Biochemist: The target is phosphoribosylglycinamide formyltransferase 1 from Helicobacter: MPAMHSLKLGILFSGEGSNMQNLIQKLHHKVYSRQDSPTRLEVVLCATNNPKANGLRRCVSLRMPYLVGTQDDFITAFKGCDLLLCAGYNKILSPKFLAHHKAINIHPAFLPHHKGARALERSFHSQSGLGVSVHWVSEELDSGELILQERLNLNPLESLENYTRRVHALEHRLYPQAVLKALKLCAHA

The starting design is an 87-residue minibinder: MTKEEEIKELKDEIYRLVELAKSAAEFLPDSYKDFEKKVNEELKEIKEKSAKETSPEGLKRLVAKAKIILEIAFKLAEREVKKEEKK

Backbone model:
Amino acid sequence: MPAMHSLKLGILFSGEGSNMQNLIQKLHHKVYSRQDSPTRLEVVLCATNNPKANGLRRCVSLRMPYLVGTQDDFITAFKGCDLLLCAGYNKILSPKFLAHHKAINIHPAFLPHHKGARALERSFHSQSGLGVSVHWVSEELDSGELILQERLNLNPLESLENYTRRVHALEHRLYPQAVLKALKLCAHA
Amino acid sequence: MTKEEEIKELKDEIYRLVELAKSAAEFLPDSYKDFEKKVNEELKEIKEKSAKETSPEGLKRLVAKAKIILEIAFKLAEREVKKEEKK
């Protein structure tokens, strides 16, 4: 039988890990097509800088190995990964880290609007640049090549809480699609 | 599958099982420190033996041992997750 190609993914998170869980549920052990070659995606490790991250419970429930540490620890632990996914990771990836690893990130605003911290809240309060963007990570914060993005509309009286739920729902739909696009994969026909 | 390919797949499986078992044991509260230490000692031995093993039969035995350790640690970790959800 022809060998099944495999691509290894790692995930970085700092908090609740809802995007991490969604990515694992939708991508892990799934088979896709890459130029007519079947390719399996494997999430092999989730890593966090926060020993108190609620997302660690999700790692246990999903039977996913995890690492709590620093970016120096992650450079070694992610050796052999084809792509890293930042999913609520709250630190800037250092140039040293990026010299070893390719990474993508999901950002809760319609880039290039609202680069940087608290973009969801800032886009909500300014009522502009609303949406979600997935992009390659570069040395400049939120400035790498865009992969996918989608705008959201805001009701002027909409609460931040309700808008946040809509942002998270869009992230859960968009991020898996962006991962496949970044890896040049499509549904296995 | 060649014997070399089978050996590589078994060693990769051992690595995954070991890493998962370590994570499950690490999740446990401090009252499980002695258990975690024992788990890590067993897993270290499994990793060392896996690196030196040249037969699929030997590797399959290490896979079986790693799975047993994983299930024990994982059942405890799942119990702890459920306790936290009730808080």

How does it sit?

Structural biologist: All structures and binding changes here are computed predictions, not measurements. On binder helix 1, Leu20 lies against target Arg63, Met64 and Pro65, Ser23 hydrogen-bonds to target Tyr66, and Phe27 meets target Leu56, Arg57 and Val60. From helix 3, Phe74, Val81 and Glu84 together cover target Arg57, Val60 and Arg63, while Glu71 forms a salt bridge with that Arg63.

Biochemist: What does phenylalanine in place of binder Leu20 do in the first round?

Structural biologist: It is predicted to bind worse. Leucine fits against the target's Arg63 to Pro65 loop. A rigid ring may be too bulky there, but the variant cannot be placed reliably.

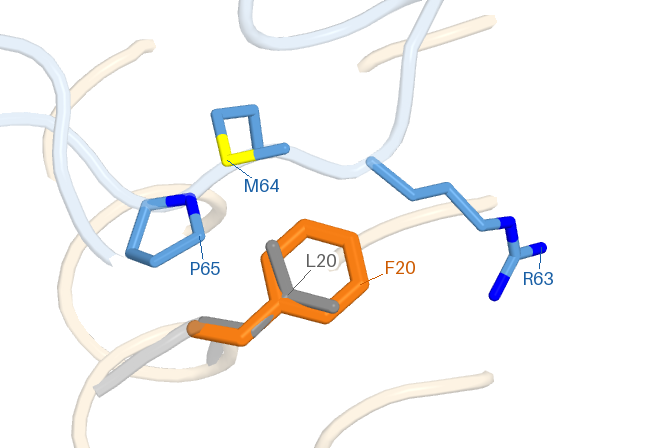
Phenylalanine (orange) in place of Leu20 (gray), overlaid on the earlier pose, with target Arg63, Met64 and Pro65 (blue). Only one of the repeated predictions is pictured each time, with dashes for its possible hydrogen bonds; the discussion ignores those that don't recur across predictions.

Biochemist: And valine in place of binder Phe74?

Structural biologist: The modelled interface deteriorates sharply. The ring rests on target Val60 and Arg63, and this design may depend on that reach. Where the valine variant sits is uncertain.

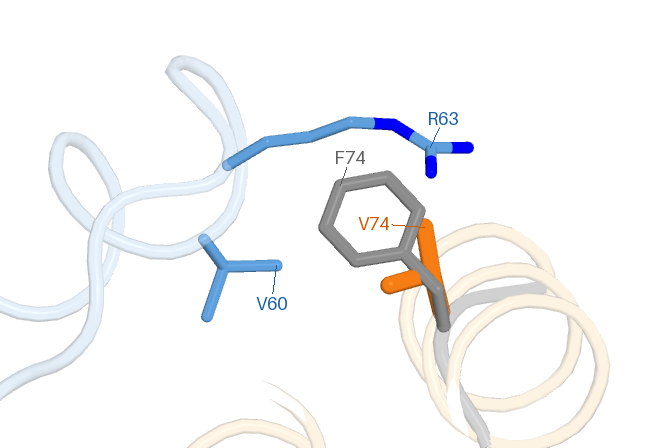
Valine in place of Phe74, overlaid on the earlier pose, with target Val60 and Arg63.

Biochemist: What about phenylalanine in place of Glu78, on binder helix 3?

Structural biologist: It is expected to reduce affinity greatly. Glutamate only grazes target Val60 and Arg63. A ring might crowd them, though no dependable pose emerges to show it.

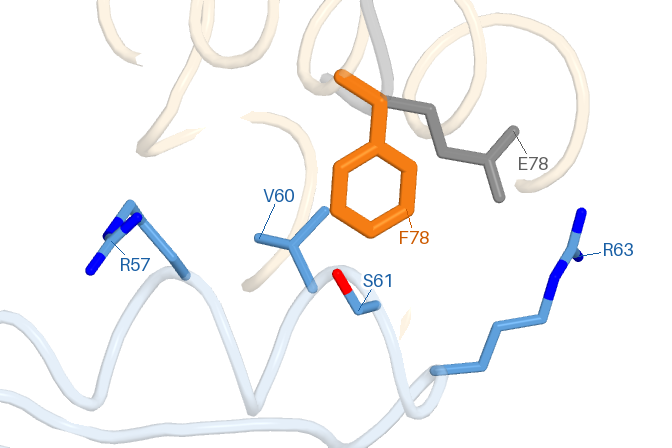
Phenylalanine in place of Glu78, overlaid on the earlier pose, with target Arg57, Val60, Ser61 and Arg63.

Biochemist: And leucine in place of Glu19, on binder helix 1?

Structural biologist: That is predicted to bind far better, becoming the best design so far. Glutamate hardly reaches target Pro65, whereas leucine settles against target Leu67 and Asp73. It plausibly supplies a hydrophobic partner for the former without repelling the latter.

The pose also shifts. Binder Asp12 gains a salt bridge to target Lys79, and binder Tyr15 a hydrogen bond to target Asp73, although binder Lys8 approaches the like-charged Lys79. Binder Leu20 leaves target Arg63 and Met64, and binder Ser23 loses its backbone hydrogen bond to target Tyr66.

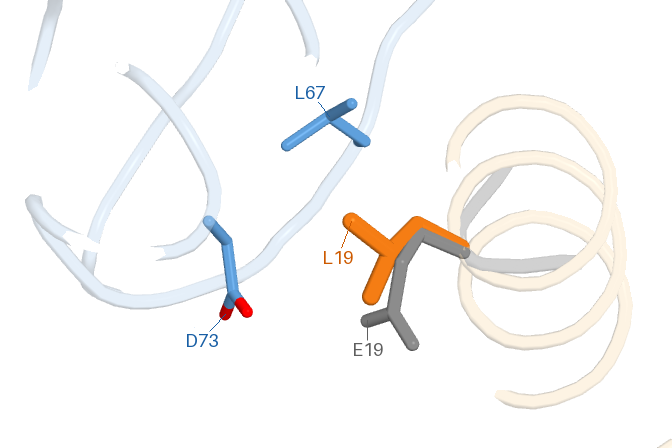
Leucine in place of Glu19, with the old binder overlaid on the new pose beside target Leu67 and Asp73.

Biochemist: Keeping Leu19, how does arginine in place of binder Ser23 fare?

Structural biologist: It comes out far behind in the prediction. Serine now nestles against target Tyr66 and Leu67 and hydrogen-bonds to the backbone of target Val68. Arginine probably needs too much room, though its placement is unresolved.

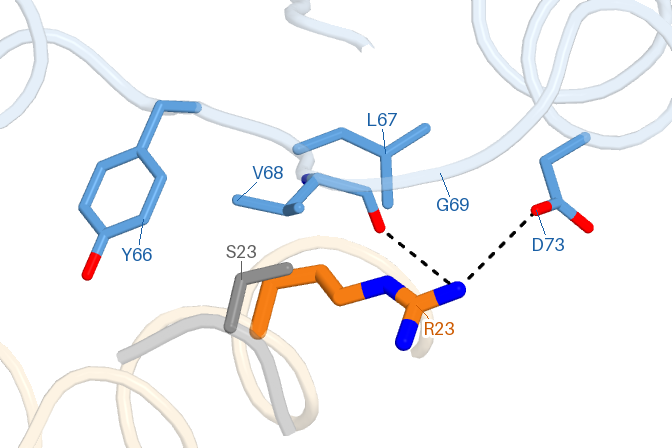
Arginine in place of Ser23, with target Tyr66, Leu67, Val68, Gly69 and Asp73.

Biochemist: And tyrosine in place of binder Leu20?

Structural biologist: This is predicted to weaken binding substantially. Leucine touches target Pro65, Tyr66 and Leu67; tyrosine trades these for target Leu45, while binder Phe74 picks up target Met64. As with phenylalanine, a ring seems to fit poorly.

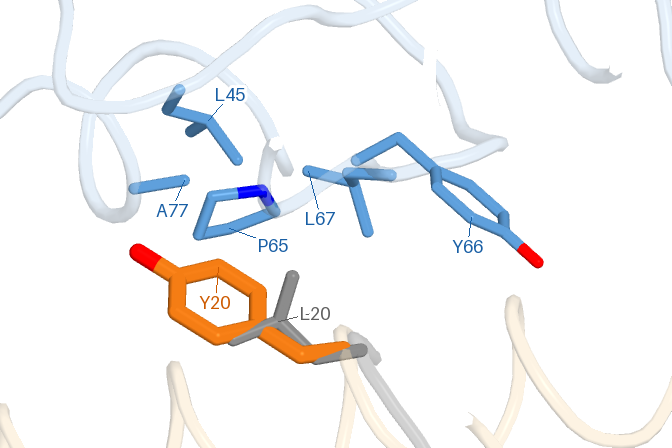
Tyrosine in place of Leu20, with target Leu45, Pro65, Tyr66, Leu67 and Ala77.

Biochemist: What happens with glutamate in place of binder Asp12?

Structural biologist: The modelled interface deteriorates. Aspartate touches target Thr76 and pairs with target Lys79, but glutamate finds no lasting partner despite its identical charge. Binder Lys8 also moves away from Lys79, and binder Leu20 loses target Tyr66, suggesting that the extra length unsettles this helix's placement.

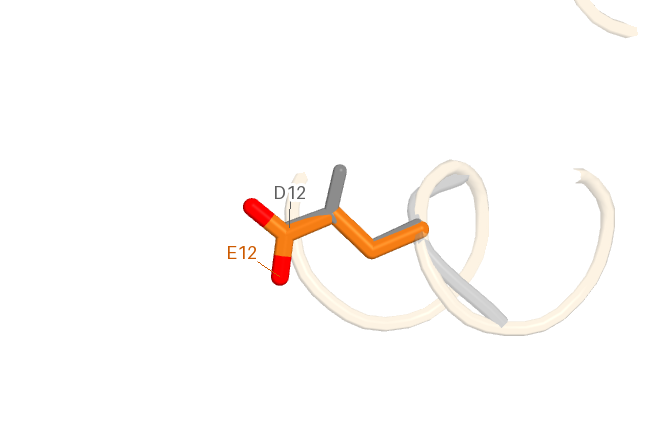
Glutamate in place of Asp12, with the old binder overlaid on the new pose.

Biochemist: And asparagine in place of Arg16, on binder helix 1?

Structural biologist: It is expected to reduce affinity. Arginine brushes target Val44, Leu45 and Ala77, while the shorter asparagine holds no consistent contact. Binder Leu19 loses target Leu67 and binder Leu20 loses target Tyr66, so arginine may help seat its neighbours.

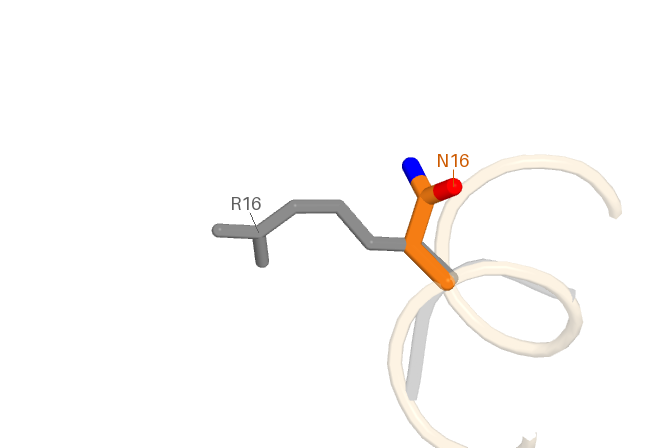
Asparagine in place of Arg16, with the old binder overlaid on the new pose.

Biochemist: How about methionine in place of binder Ser23?

Structural biologist: It is predicted to bind far worse. Methionine lacks the hydroxyl that bonds to the backbone of target Val68, and no reliable pose emerges. Together with arginine, this suggests a tight site suited to a small polar residue.

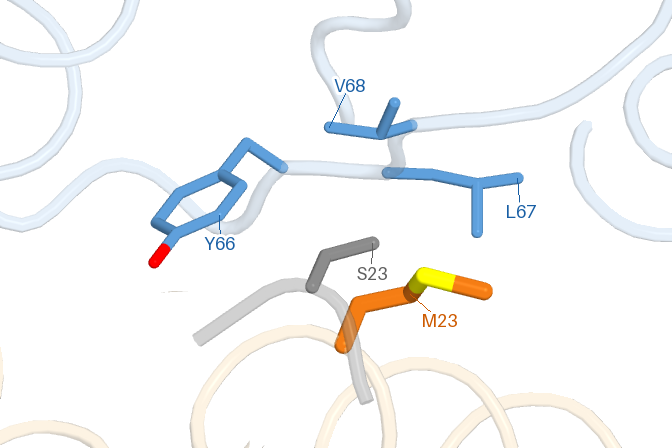
Methionine in place of Ser23, with target Tyr66, Leu67 and Val68.

Biochemist: And glutamine in place of binder Leu20?

Structural biologist: The modelled interface improves greatly, making this the best design so far. Glutamine keeps target Leu67 and exchanges target Pro65 and Tyr66 for Leu45. Binder Arg16 gains contact with target Ala77, and binder Phe74 with target Val60. Tyrosine also reaches Leu45, so that contact alone cannot explain the gain. A slender, flexible side chain with a polar tip may fit these strands better than leucine or a ring.

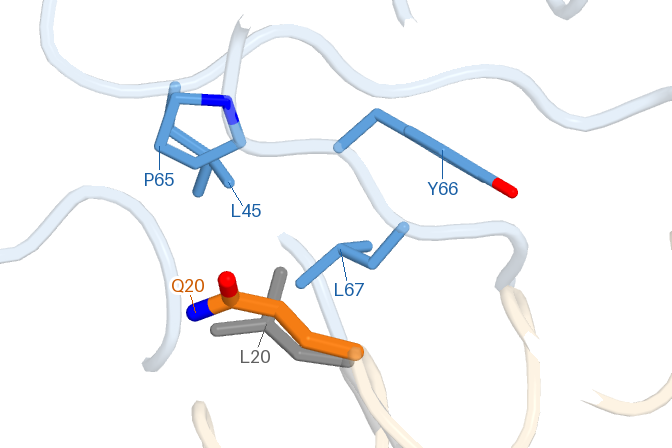
Glutamine in place of Leu20, with target Leu45, Pro65, Tyr66 and Leu67.

Biochemist: With Leu19 and Gln20 carried forward, what does proline in place of binder Glu78 do?

Structural biologist: It falls far behind in the prediction. Glutamate now lies against target Val60 and forms a salt bridge with target Arg63. Proline removes the charge and probably distorts helix 3, though the variant's pose is uncertain.

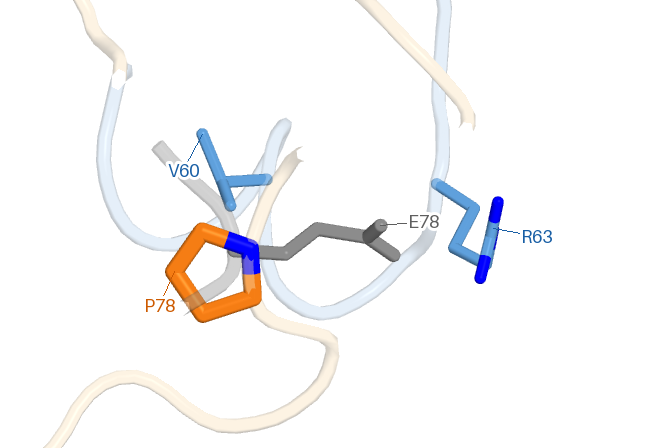
Proline in place of Glu78, with target Val60 and Arg63.

Biochemist: And glycine in place of the binder's own Ala77, on helix 3?

Structural biologist: This substitution is expected to enhance affinity and joins the best design so far. Alanine rests on target Val60, which glycine scarcely reaches, and binder Glu85 loses a hydrogen bond to target Ser61. The contacts do not explain the improvement.

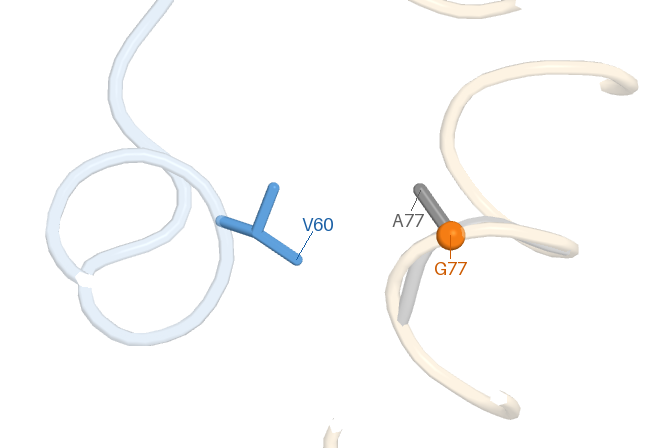
Glycine in place of binder Ala77, with target Val60.

Biochemist: On that design, what about serine in place of binder Phe74?

Structural biologist: Predicted binding is about the same. Phenylalanine covers target Val60, Arg63 and Tyr66, while serine makes no persistent contact. Given the earlier valine result, the ring may matter more in the starting pose, although the replacements differ too. Phe74 stays.

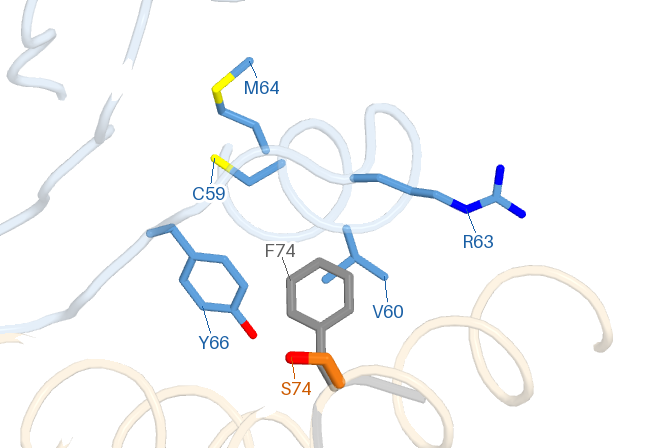
Serine in place of Phe74, with target Cys59, Val60, Arg63, Met64 and Tyr66.

Biochemist: And glutamate in place of binder Asp12, now alongside Gln20 and Gly77?

Structural biologist: This round comes out roughly level in the prediction. Either acid touches target Thr76 and forms the salt bridge with target Lys79. Asp12 stays, but the extra length seems tolerable when that pairing survives.

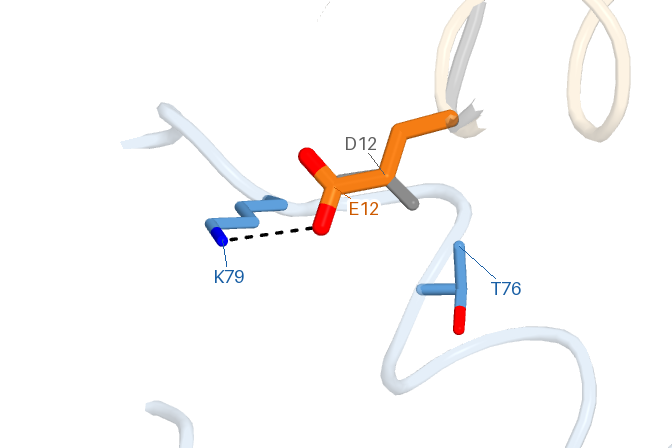
Glutamate in place of Asp12, with target Thr76 and Lys79.

Biochemist: How does isoleucine in place of binder Glu78 fare?

Structural biologist: Expected affinity is essentially unchanged, so Glu78 stays. Isoleucine gives up the salt bridge but touches target Val60 and Arg63, and binder Val81 gains target Arg57. Nonpolar contact may offset the lost charge pair.

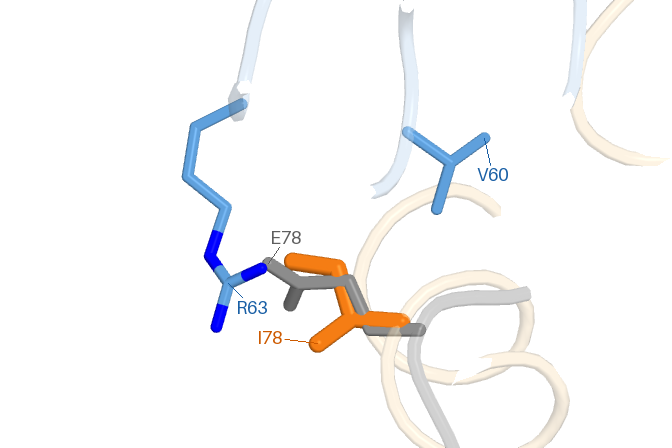
Isoleucine in place of Glu78, with target Val60 and Arg63.

Biochemist: Which design is best overall?

Structural biologist: The one carrying Leu19, Gln20 and Gly77. It has a confidently modelled interface and is predicted to bind far better than the start: MTKEEEIKELKDEIYRLVLQAKSAAEFLPDSYKDFEKKVNEELKEIKEKSAKETSPEGLKRLVAKAKIILEIAFKLGEREVKKEEKK

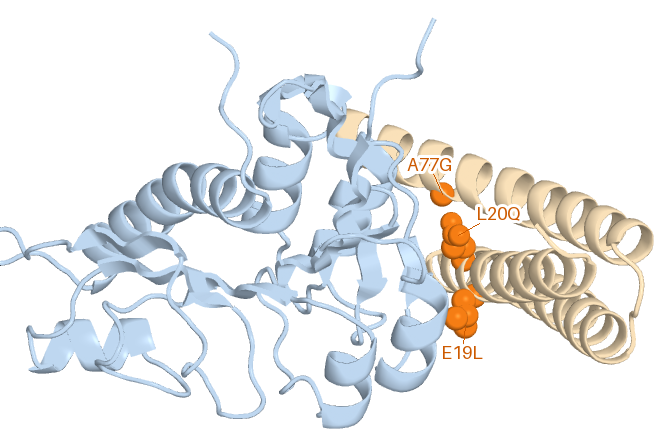
The final complex, with the target pale blue, the binder pale orange and side chains that differ from the start as orange spheres.

Biochemist: So what does this target want from a binder?

Structural biologist: The predictions favor binder helix 1 lying along the target strand around Leu67, with hydrophobic Leu19, flexible Gln20 and a small Ser23 that bonds to the strand's backbone. They also favor an acid at binder position 12 that reaches target Lys79, and the long Arg16 beside target Ala77. Binder Tyr15 meets target Asp73, Phe27 covers target Leu56, Arg57 and Val60, and Glu84 pairs with target Arg57, though no substitution tests these.

Binder helix 3 covers target Val60 and Arg63 and appears more tolerant in the final design, accepting phenylalanine or serine at 74 and glutamate or isoleucine at 78, with glycine preferred to alanine at 77. The predictions argue against rings at binder position 20, long side chains at 23, asparagine at 16 and proline at 78, and, at least in the starting design, against valine at 74 and phenylalanine at 78.